Scientist: The target is a YgjP-like metallopeptidase domain-containing protein: MTEVAFTSIVSLEQPWRDVDDLKWAARHWAARLGVTLRRLTVRPMRHKWASISTVGRLTLDANLLKVPRHLGEFVIVHELVHLLCPKSGHGRVFKAFLSAYLPNWKTWEQELQQHASNTYRAVKSHKYVSSRKLF

The starting nanobody is: ELQLVESGGGLVQAGGSLTVSCAASGDTSGIYIMGWSRQAPGKERELVAEIINGEYAGYADTVKGRFTISRDNAKNTLYLQMNSLKPEDTAMYYCAAFTRRGGQTSDHWGQGTQVTVSG

Modelled complex:
């Protein structure tokens, strides 16, 4: 059996165009992973790039529109994998799922740490750029 | 084995409309995305439109606002309604279905239907 790369209207190298593009990517990945999104919200977030509830309520930081597409897709997949393994945290099972869908995720995690979209708004904190939690 | 058969292609004047169809048969239970791609002579195949779970549609920029993708789940048929056709829409149009079984994904393609826009 030939395993064929997932085909999409969204290129990994194209910049994010708008909120609908980000929502499309989230729905596309949810379908590929076989998980159900109960709610999908894009809004400014102060302390995280994203959050997901155990029942599939996904919230994405609107500032993901300002990061490279592959990093925004990494954030999306990272959150959705929690629905595949809800009690694993970020342990071995979680990383195995993440690696199966995104082989380069470790490199992308490092890159994402350099894109702290809300650090400009955390000026009252003793921590400036590096204090933003990725997840 | 999933099979996809396109139909409805033909010759259309610029500014006109055309609907192409894709009938899916065989094992359709694992389909999570269906879509249309096209290939013009001398060009690479490009994605035109996709529909996720029969609900959420997405389009290439070159066709957004002119084309509409839809799926009739009862008939296992995918449609592409093409309006305001331009000569640059001339291409072989291919139906695709993406299946998931367990953790494995696969793609399936039809043989294509020719759309020619004159004038």
């Amino acid at each position: 059996m030939t395993e064929v790369a997932f085909t999409s209207i969204v290129s990994l190298e194209q910049p994010w165009r708008d909120v609908d593009d980000l929502k499309w990517a989230a729905r596309h990945w949810a379908a590929r992973l076989g998980v159900t999104l109960r709610r999908l919200t894009v809004r400014p977030m102060r302390h995280k790039w994203a959050s997901i509830s155990t029942v599939g309520r996904l919230t994405l930081d609107a500032n993901l529109l300002k990061v490279p597409r592959h990093l925004g897709e990494f954030v999306i997949v990272h959150e959705l994998v929690h629905l595949l393994c809800p009690k694993s945290g970020h342990g071995r099972v979680f990383k195995a799922f993440l690696s199966a869908y995104l082989p380069n995720w470790k490199t992308w995690e490092q890159e994402l740490q350099q894109h702290a979209s809300n650090t400009y708004r955390a000026v009252k904190s003793h921590k400036y750029v590096s204090s933003r939690k990725l997840f | 084995e999933l099979q996809l058969v396109e139909s409805g292609g033909g010759l259309v004047q610029a500014g006109g409309s055309l609907t192409v169809s894709c009938a899916a048969s065989g094992d359709t239970s694992g389909i999570y995305i269906m879509g249309w791609s096209r290939q013009a002579p001398g060009k690479e195949r490009e994605l035109v439109a996709e529909i996720i779970n029969g609900e959420y549609a997405g389009y290439a920029d070159t066709v957004k606002g002119r084309f509409t993708i839809s799926r009739d789940n009862a008939k296992n048929t995918l449609y592409l309604q093409m309006n305001s056709l331009k000569p640059e829409d001339t291409a072989m149009y291919y139906c695709a279905a993406f299946t998931r079984r367990g953790g494995q994904t696969s793609d399936h393609w039809g043989q294509g239907t020719q759309v020619t826009v004159s004038g």

Where do they meet?

Colleague: At a helix carrying target W24, R27, H28, A31 and R32, and a loop carrying target F6, T7 and I9. Binder Y32, I33 and E50 span both, I52 and Y56 lie against the helix, and L47 against the loop. Numbering is sequential along each chain, with no antibody scheme. All structures and outcomes here are computed, so a model's score, rather than an assay, decides each comparison.

Scientist: What do A57R in CDR2 and D107S in CDR3 do?

Colleague: The mutant is less likely to bind, by the model. Binder A57 only grazes target W24, as D107 does target V4. The mutant cannot be placed reliably, and those faint contacts do not explain why.

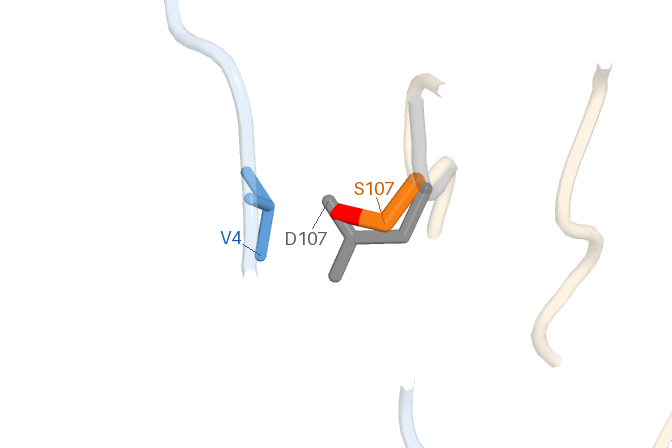
D107S near target V4, overlaid on the earlier pose, with the old side chain gray, the new one orange and target residues blue. These views use one predicted model apiece and draw its polar contacts as dashes; the text follows the consensus of the predictions, so the two can differ.

Scientist: And I52V with R100Y?

Colleague: That pair is computed to be unfavorable. Binder I52 rests against target W24, R27 and H28, while R100, in CDR3, touches target G34 and hydrogen-bonds to the backbone of A31. Valine may fill the space less well, and tyrosine may miss that bond, but there is no dependable pose to check.

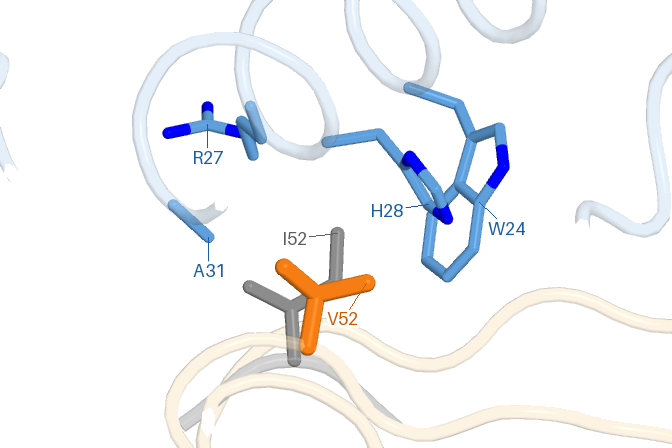
I52V overlaid on the earlier pose, with target W24, R27, H28 and A31.

Scientist: What if I52S accompanies R100Y?

Colleague: It is also inferior to the start by the score, with an uncertain pose. Small, polar serine would offer the helix little hydrophobic surface. Both mutants contain R100Y, though, so position 52 cannot be singled out.

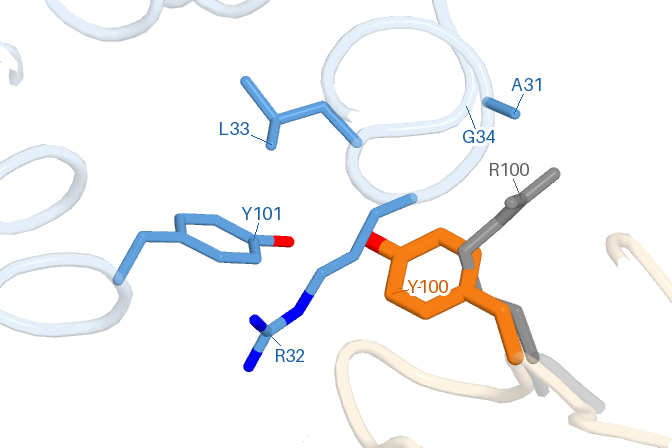
R100Y overlaid on the earlier pose, near target A31 through G34 and Y101.

Scientist: How about Y32L in CDR1 and F98L in CDR3?

Colleague: Predicted binding is about the same, so the start remains the working design. Binder Y32 contacts target F6, A31 and R32; leucine keeps only A31. Binder F98 skims target T7, whereas L98 meets F6. Elsewhere, binder L47 and E50 also reach F6 and I33 gains target A31, while R100 loses its bond to A31. Gains and losses may cancel.

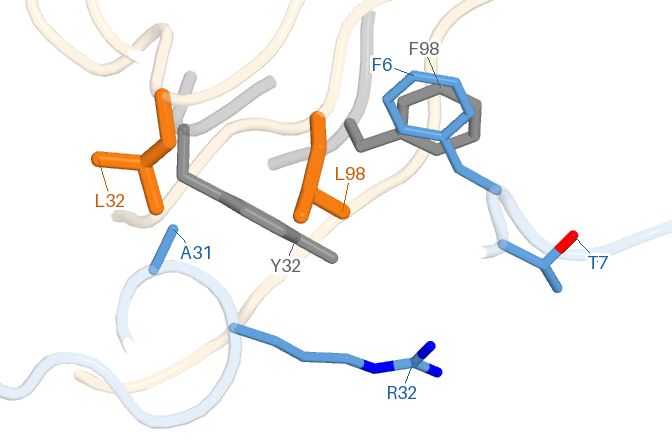
Y32L and F98L with target F6, T7, A31 and R32.

Scientist: What happens with Y59M and T105N?

Colleague: A weaker binder is expected. Y59 in CDR2 brushes target I9, and T105 in CDR3 brushes target R32. With such light contacts and no trustworthy mutant structure, the cause is unclear.

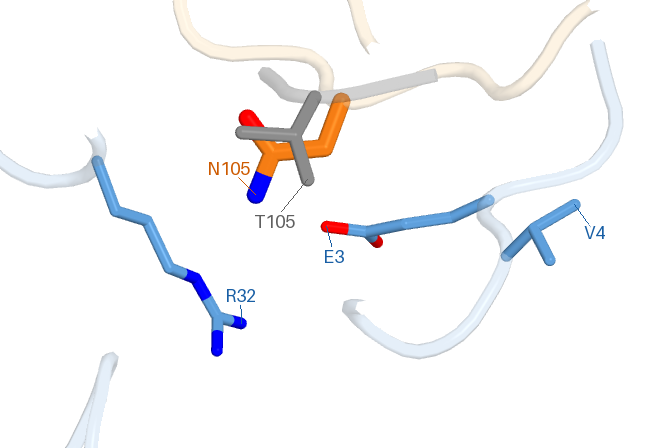
T105N overlaid on the earlier pose, near target E3, V4 and R32.

Scientist: And the CDR1 neighbors, Y32W and I33P?

Colleague: By the model, this mutant is less likely to bind. Both original residues lean on target F6, and I33 also meets target H28. Tryptophan adds bulk and proline restricts the backbone, so either could distort the loop, although the new arrangement is unresolved.

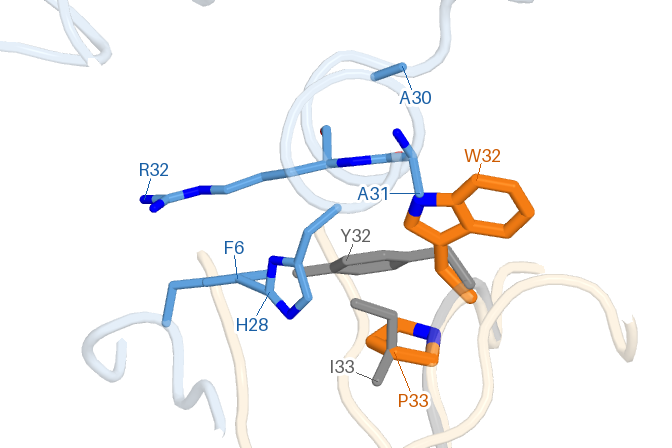
Y32W and I33P overlaid on the earlier pose, with target F6, H28, A31 and R32.

Scientist: What about G58I with S106N?

Colleague: The score rates it inferior. G58 in CDR2 sits just within reach of target I9 and W24, while S106 in CDR3 has no lasting contact. A branched side chain might crowd the glycine's position, but no reliable pose confirms that.

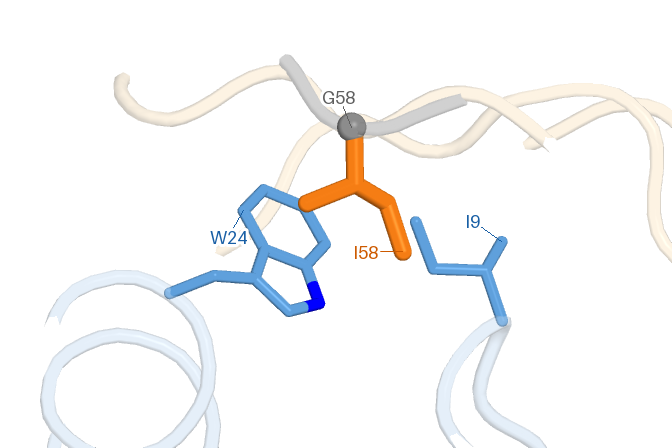
G58I overlaid on the earlier pose, beside target I9 and W24.

Scientist: How do Y32R and T105R fare?

Colleague: This mutant is expected to be a far stronger binder and becomes the working design. Binder R32 keeps only the tyrosine's contact with target A31. Where T105 hardly reaches target R32, the longer R105 lies against target Y101, plausibly because arginine's flat end suits an aromatic ring. Binder E50 gains a hydrogen bond to the backbone of target I9, binder I33 and A96 gain target A31 and F6 respectively, and R100 loses its bond to A31. Neither substitution can take the credit alone.

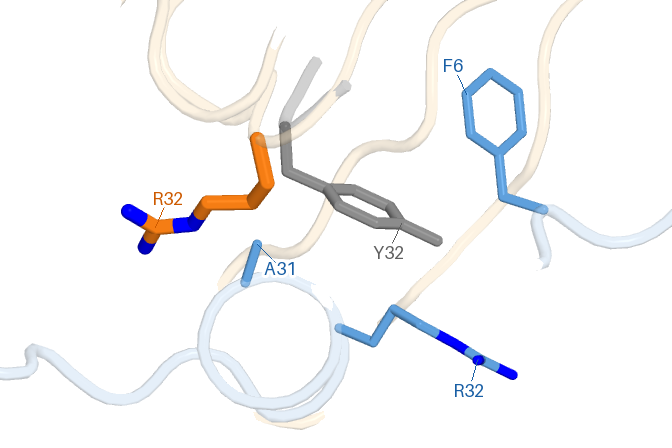
Binder Y32R with target F6, A31 and R32.

Scientist: From there, what do Y56W and R100I do?

Colleague: They are computed to be favorable, and both join the working design. Binder W56, like the tyrosine, lies against target R27, offering it a broader ring. Binder R100, which by now hydrogen-bonds to target Y101 and the L33 backbone, gives way to an isoleucine that only skims target A31 through G34. Meanwhile binder R105 gains hydrogen bonds to the backbone of target R32 and L33. Removing one arginine may let the other settle at the helix end, though the tryptophan could also contribute.

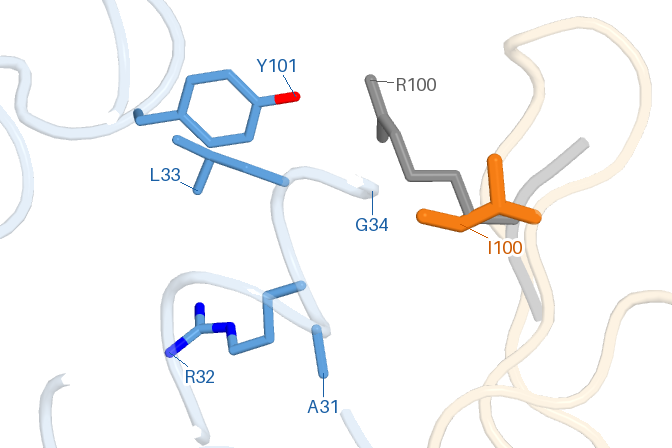
R100I with target A31, R32, L33, G34 and Y101.

Scientist: What about E50I and Y59L in CDR2?

Colleague: The model makes that mutant far less likely to bind. Binder E50 touches target F6, I9 and W24 and hydrogen-bonds to H28 and the I9 backbone, whereas Y59 merely grazes I9. Isoleucine's side chain cannot make those bonds, which is a plausible cause, though the mutant's pose is uncertain.

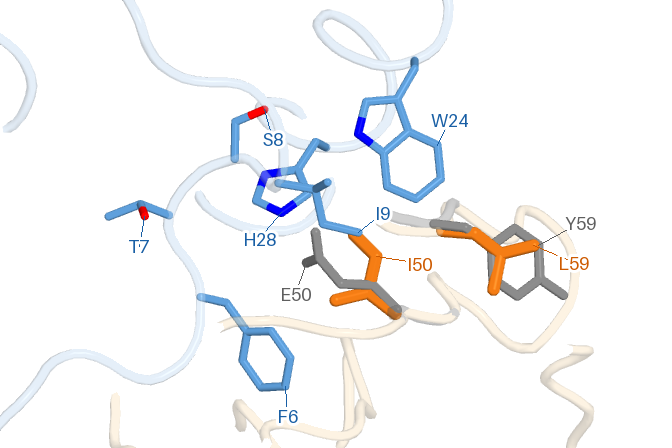
E50I and Y59L overlaid on the earlier pose, with target F6, I9, W24 and H28.

Scientist: And W56F with R105T?

Colleague: It is far inferior by the score. Binder F56 still meets target R27, but T105 makes no stable contact, giving up the arginine's bonds to target R32, L33 and Y101. Binder I33 also loses target H28, while D61 gains packing against target R17. The missing arginine looks the likelier cause.

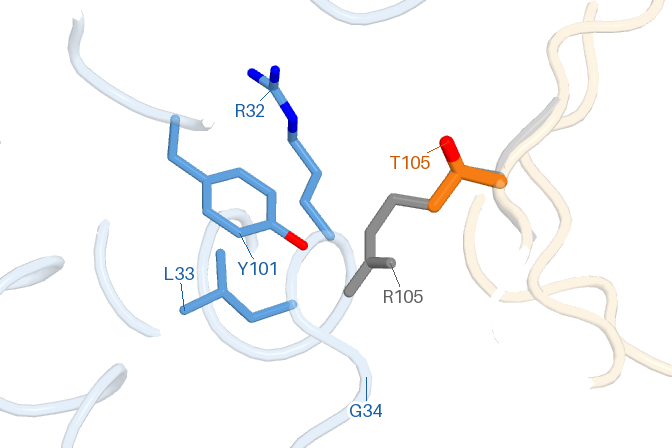
R105T with target R32, L33, G34 and Y101.

Scientist: What comes of W56Q and G58D?

Colleague: A much weaker binder is expected. Glutamine removes the ring lying against target R27, and aspartate puts a charge near hydrophobic target I9 and W24. Either could hurt, but the model finds no convincing placement.

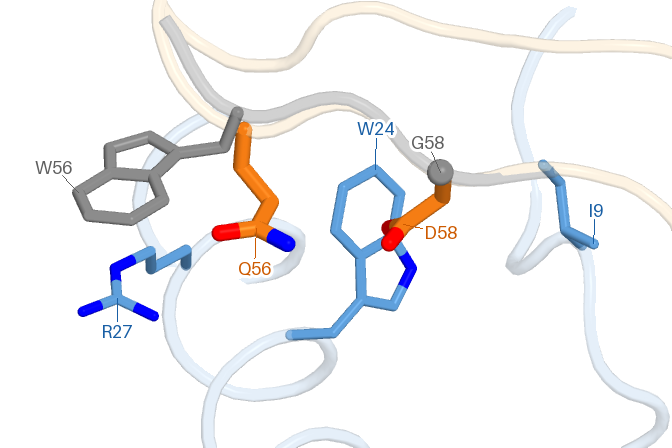
W56Q and G58D overlaid on the earlier pose, with target I9, W24 and R27.

Scientist: How about I33V with W56R?

Colleague: The pair is computed to be strongly unfavorable. Binder I33 nestles against target F6, H28 and A31, and valine is a carbon smaller. Arginine at 56 would bring a like charge toward target R27. Both explanations are inferences, since the pose is unresolved.

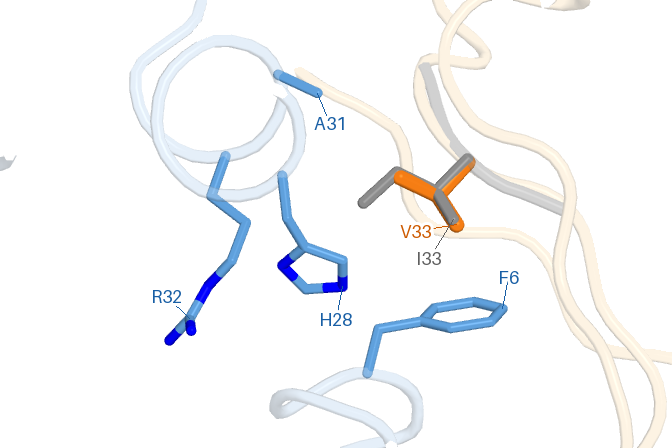
I33V overlaid on the earlier pose, with target F6, H28, A31 and R32.

Scientist: And I33V with W56I?

Colleague: Again it is far inferior by the score, with no reliable pose. Isoleucine is uncharged, so repulsion from target R27 cannot explain both mutants. They share the shorter residue at 33 and the loss of a ring at 56, and those effects remain entangled.

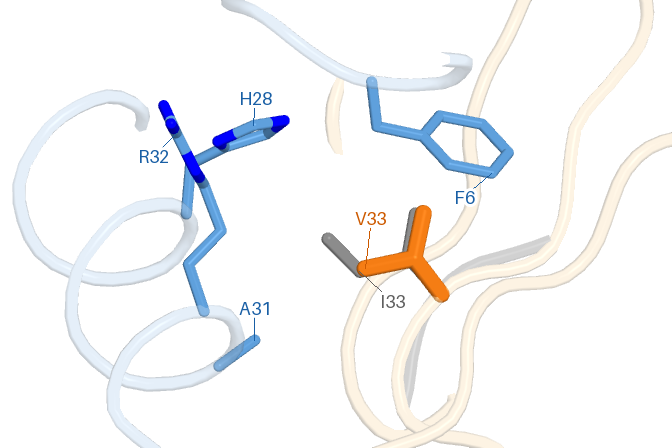
Target F6, H28, A31 and R32 around I33V, overlaid on the earlier pose.

Scientist: What do G58A and R105E do?

Colleague: Binding becomes far less likely, by the model. Glutamate cannot donate the hydrogen bonds that binder R105 makes to the backbone of target R32 and L33. Alanine also adds a methyl near target I9 and W24. The mutant's own contacts are too uncertain to read.

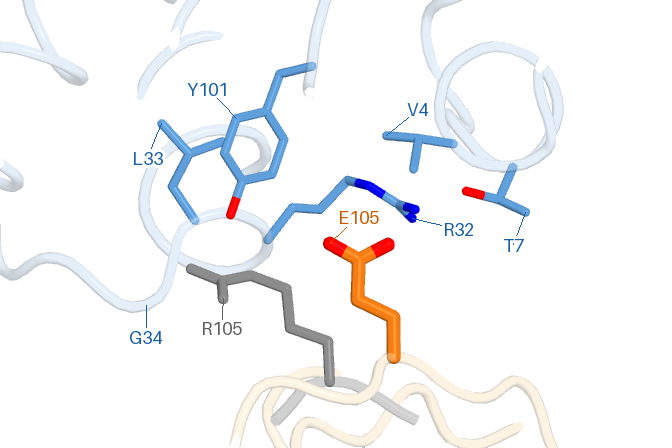
R105E overlaid on the earlier pose, with target R32, L33, G34 and Y101.

Scientist: What about I100R with R105V?

Colleague: That mutant is expected to be a much weaker binder. Unlike the loosely touching isoleucine, binder R100 bonds to the backbone of target R32 and L33, but V105 has no persistent contact, and neither engages target Y101. Similar backbone bonds from position 100 apparently do not replace R105.

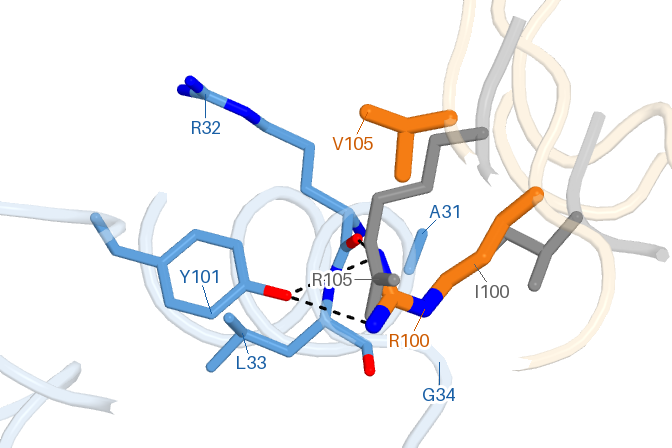
I100R and R105V with target A31 through G34 and Y101.

Scientist: And A96L with R105N in CDR3?

Colleague: This is computed to be unfavorable. Binder L96 keeps alanine's contact with target F6, but N105 only brushes target R32, probably being too short for the arginine's bonds. In the framework, L47 gains target T7 and S8, while W109 loses target A5.

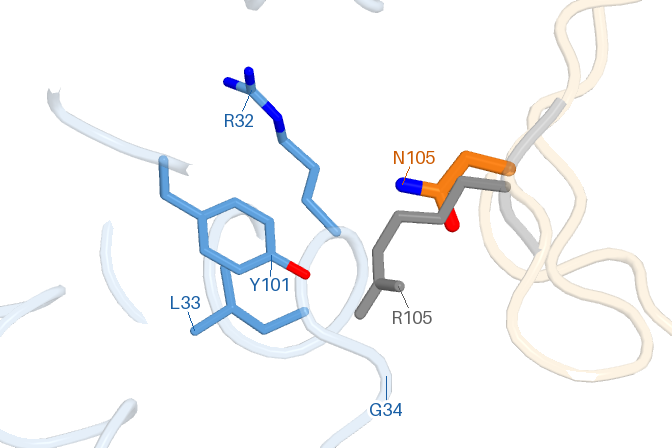
R105N with target R32, L33, G34 and Y101.

Scientist: Which design comes out best overall?

Colleague: The one carrying Y32R, Y56W, R100I and T105R. It is far superior to the start by the score, and its interface is predicted with moderate confidence. Its sequence is: ELQLVESGGGLVQAGGSLTVSCAASGDTSGIRIMGWSRQAPGKERELVAEIINGEWAGYADTVKGRFTISRDNAKNTLYLQMNSLKPEDTAMYYCAAFTIRGGQRSDHWGQGTQVTVSG

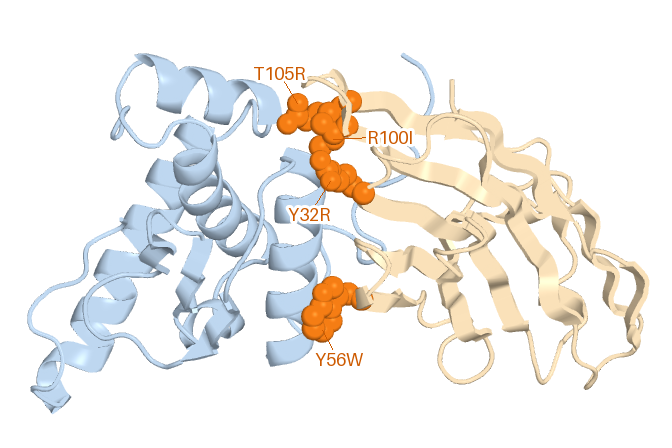
The whole complex, with the target pale blue, the binder pale orange and side chains that differ from the start as orange spheres.

Scientist: So what does this target want from a binder?

Colleague: The predictions favor an arginine at binder 105, reaching target Y101 and the backbone at the helix end, alongside R32 and I100 on the binder. They favor an aromatic ring at 56 against target R27, glutamate at 50 bonding to target H28 and the I9 backbone, and isoleucines at 33 and 52 against the helix. Hydrophobic binder L47, A96 and F98 surround target F6, D107 and W109 hold target A5, and D61 forms a salt bridge with target R17, though binder K64 puts a like charge nearby.

They disfavor replacing R105 with shorter residues, removing the polar group at 50, shrinking 33 or 52, losing the ring at 56, or adding a side chain at G58. Because the substitutions come in pairs, each single-position preference remains an inference.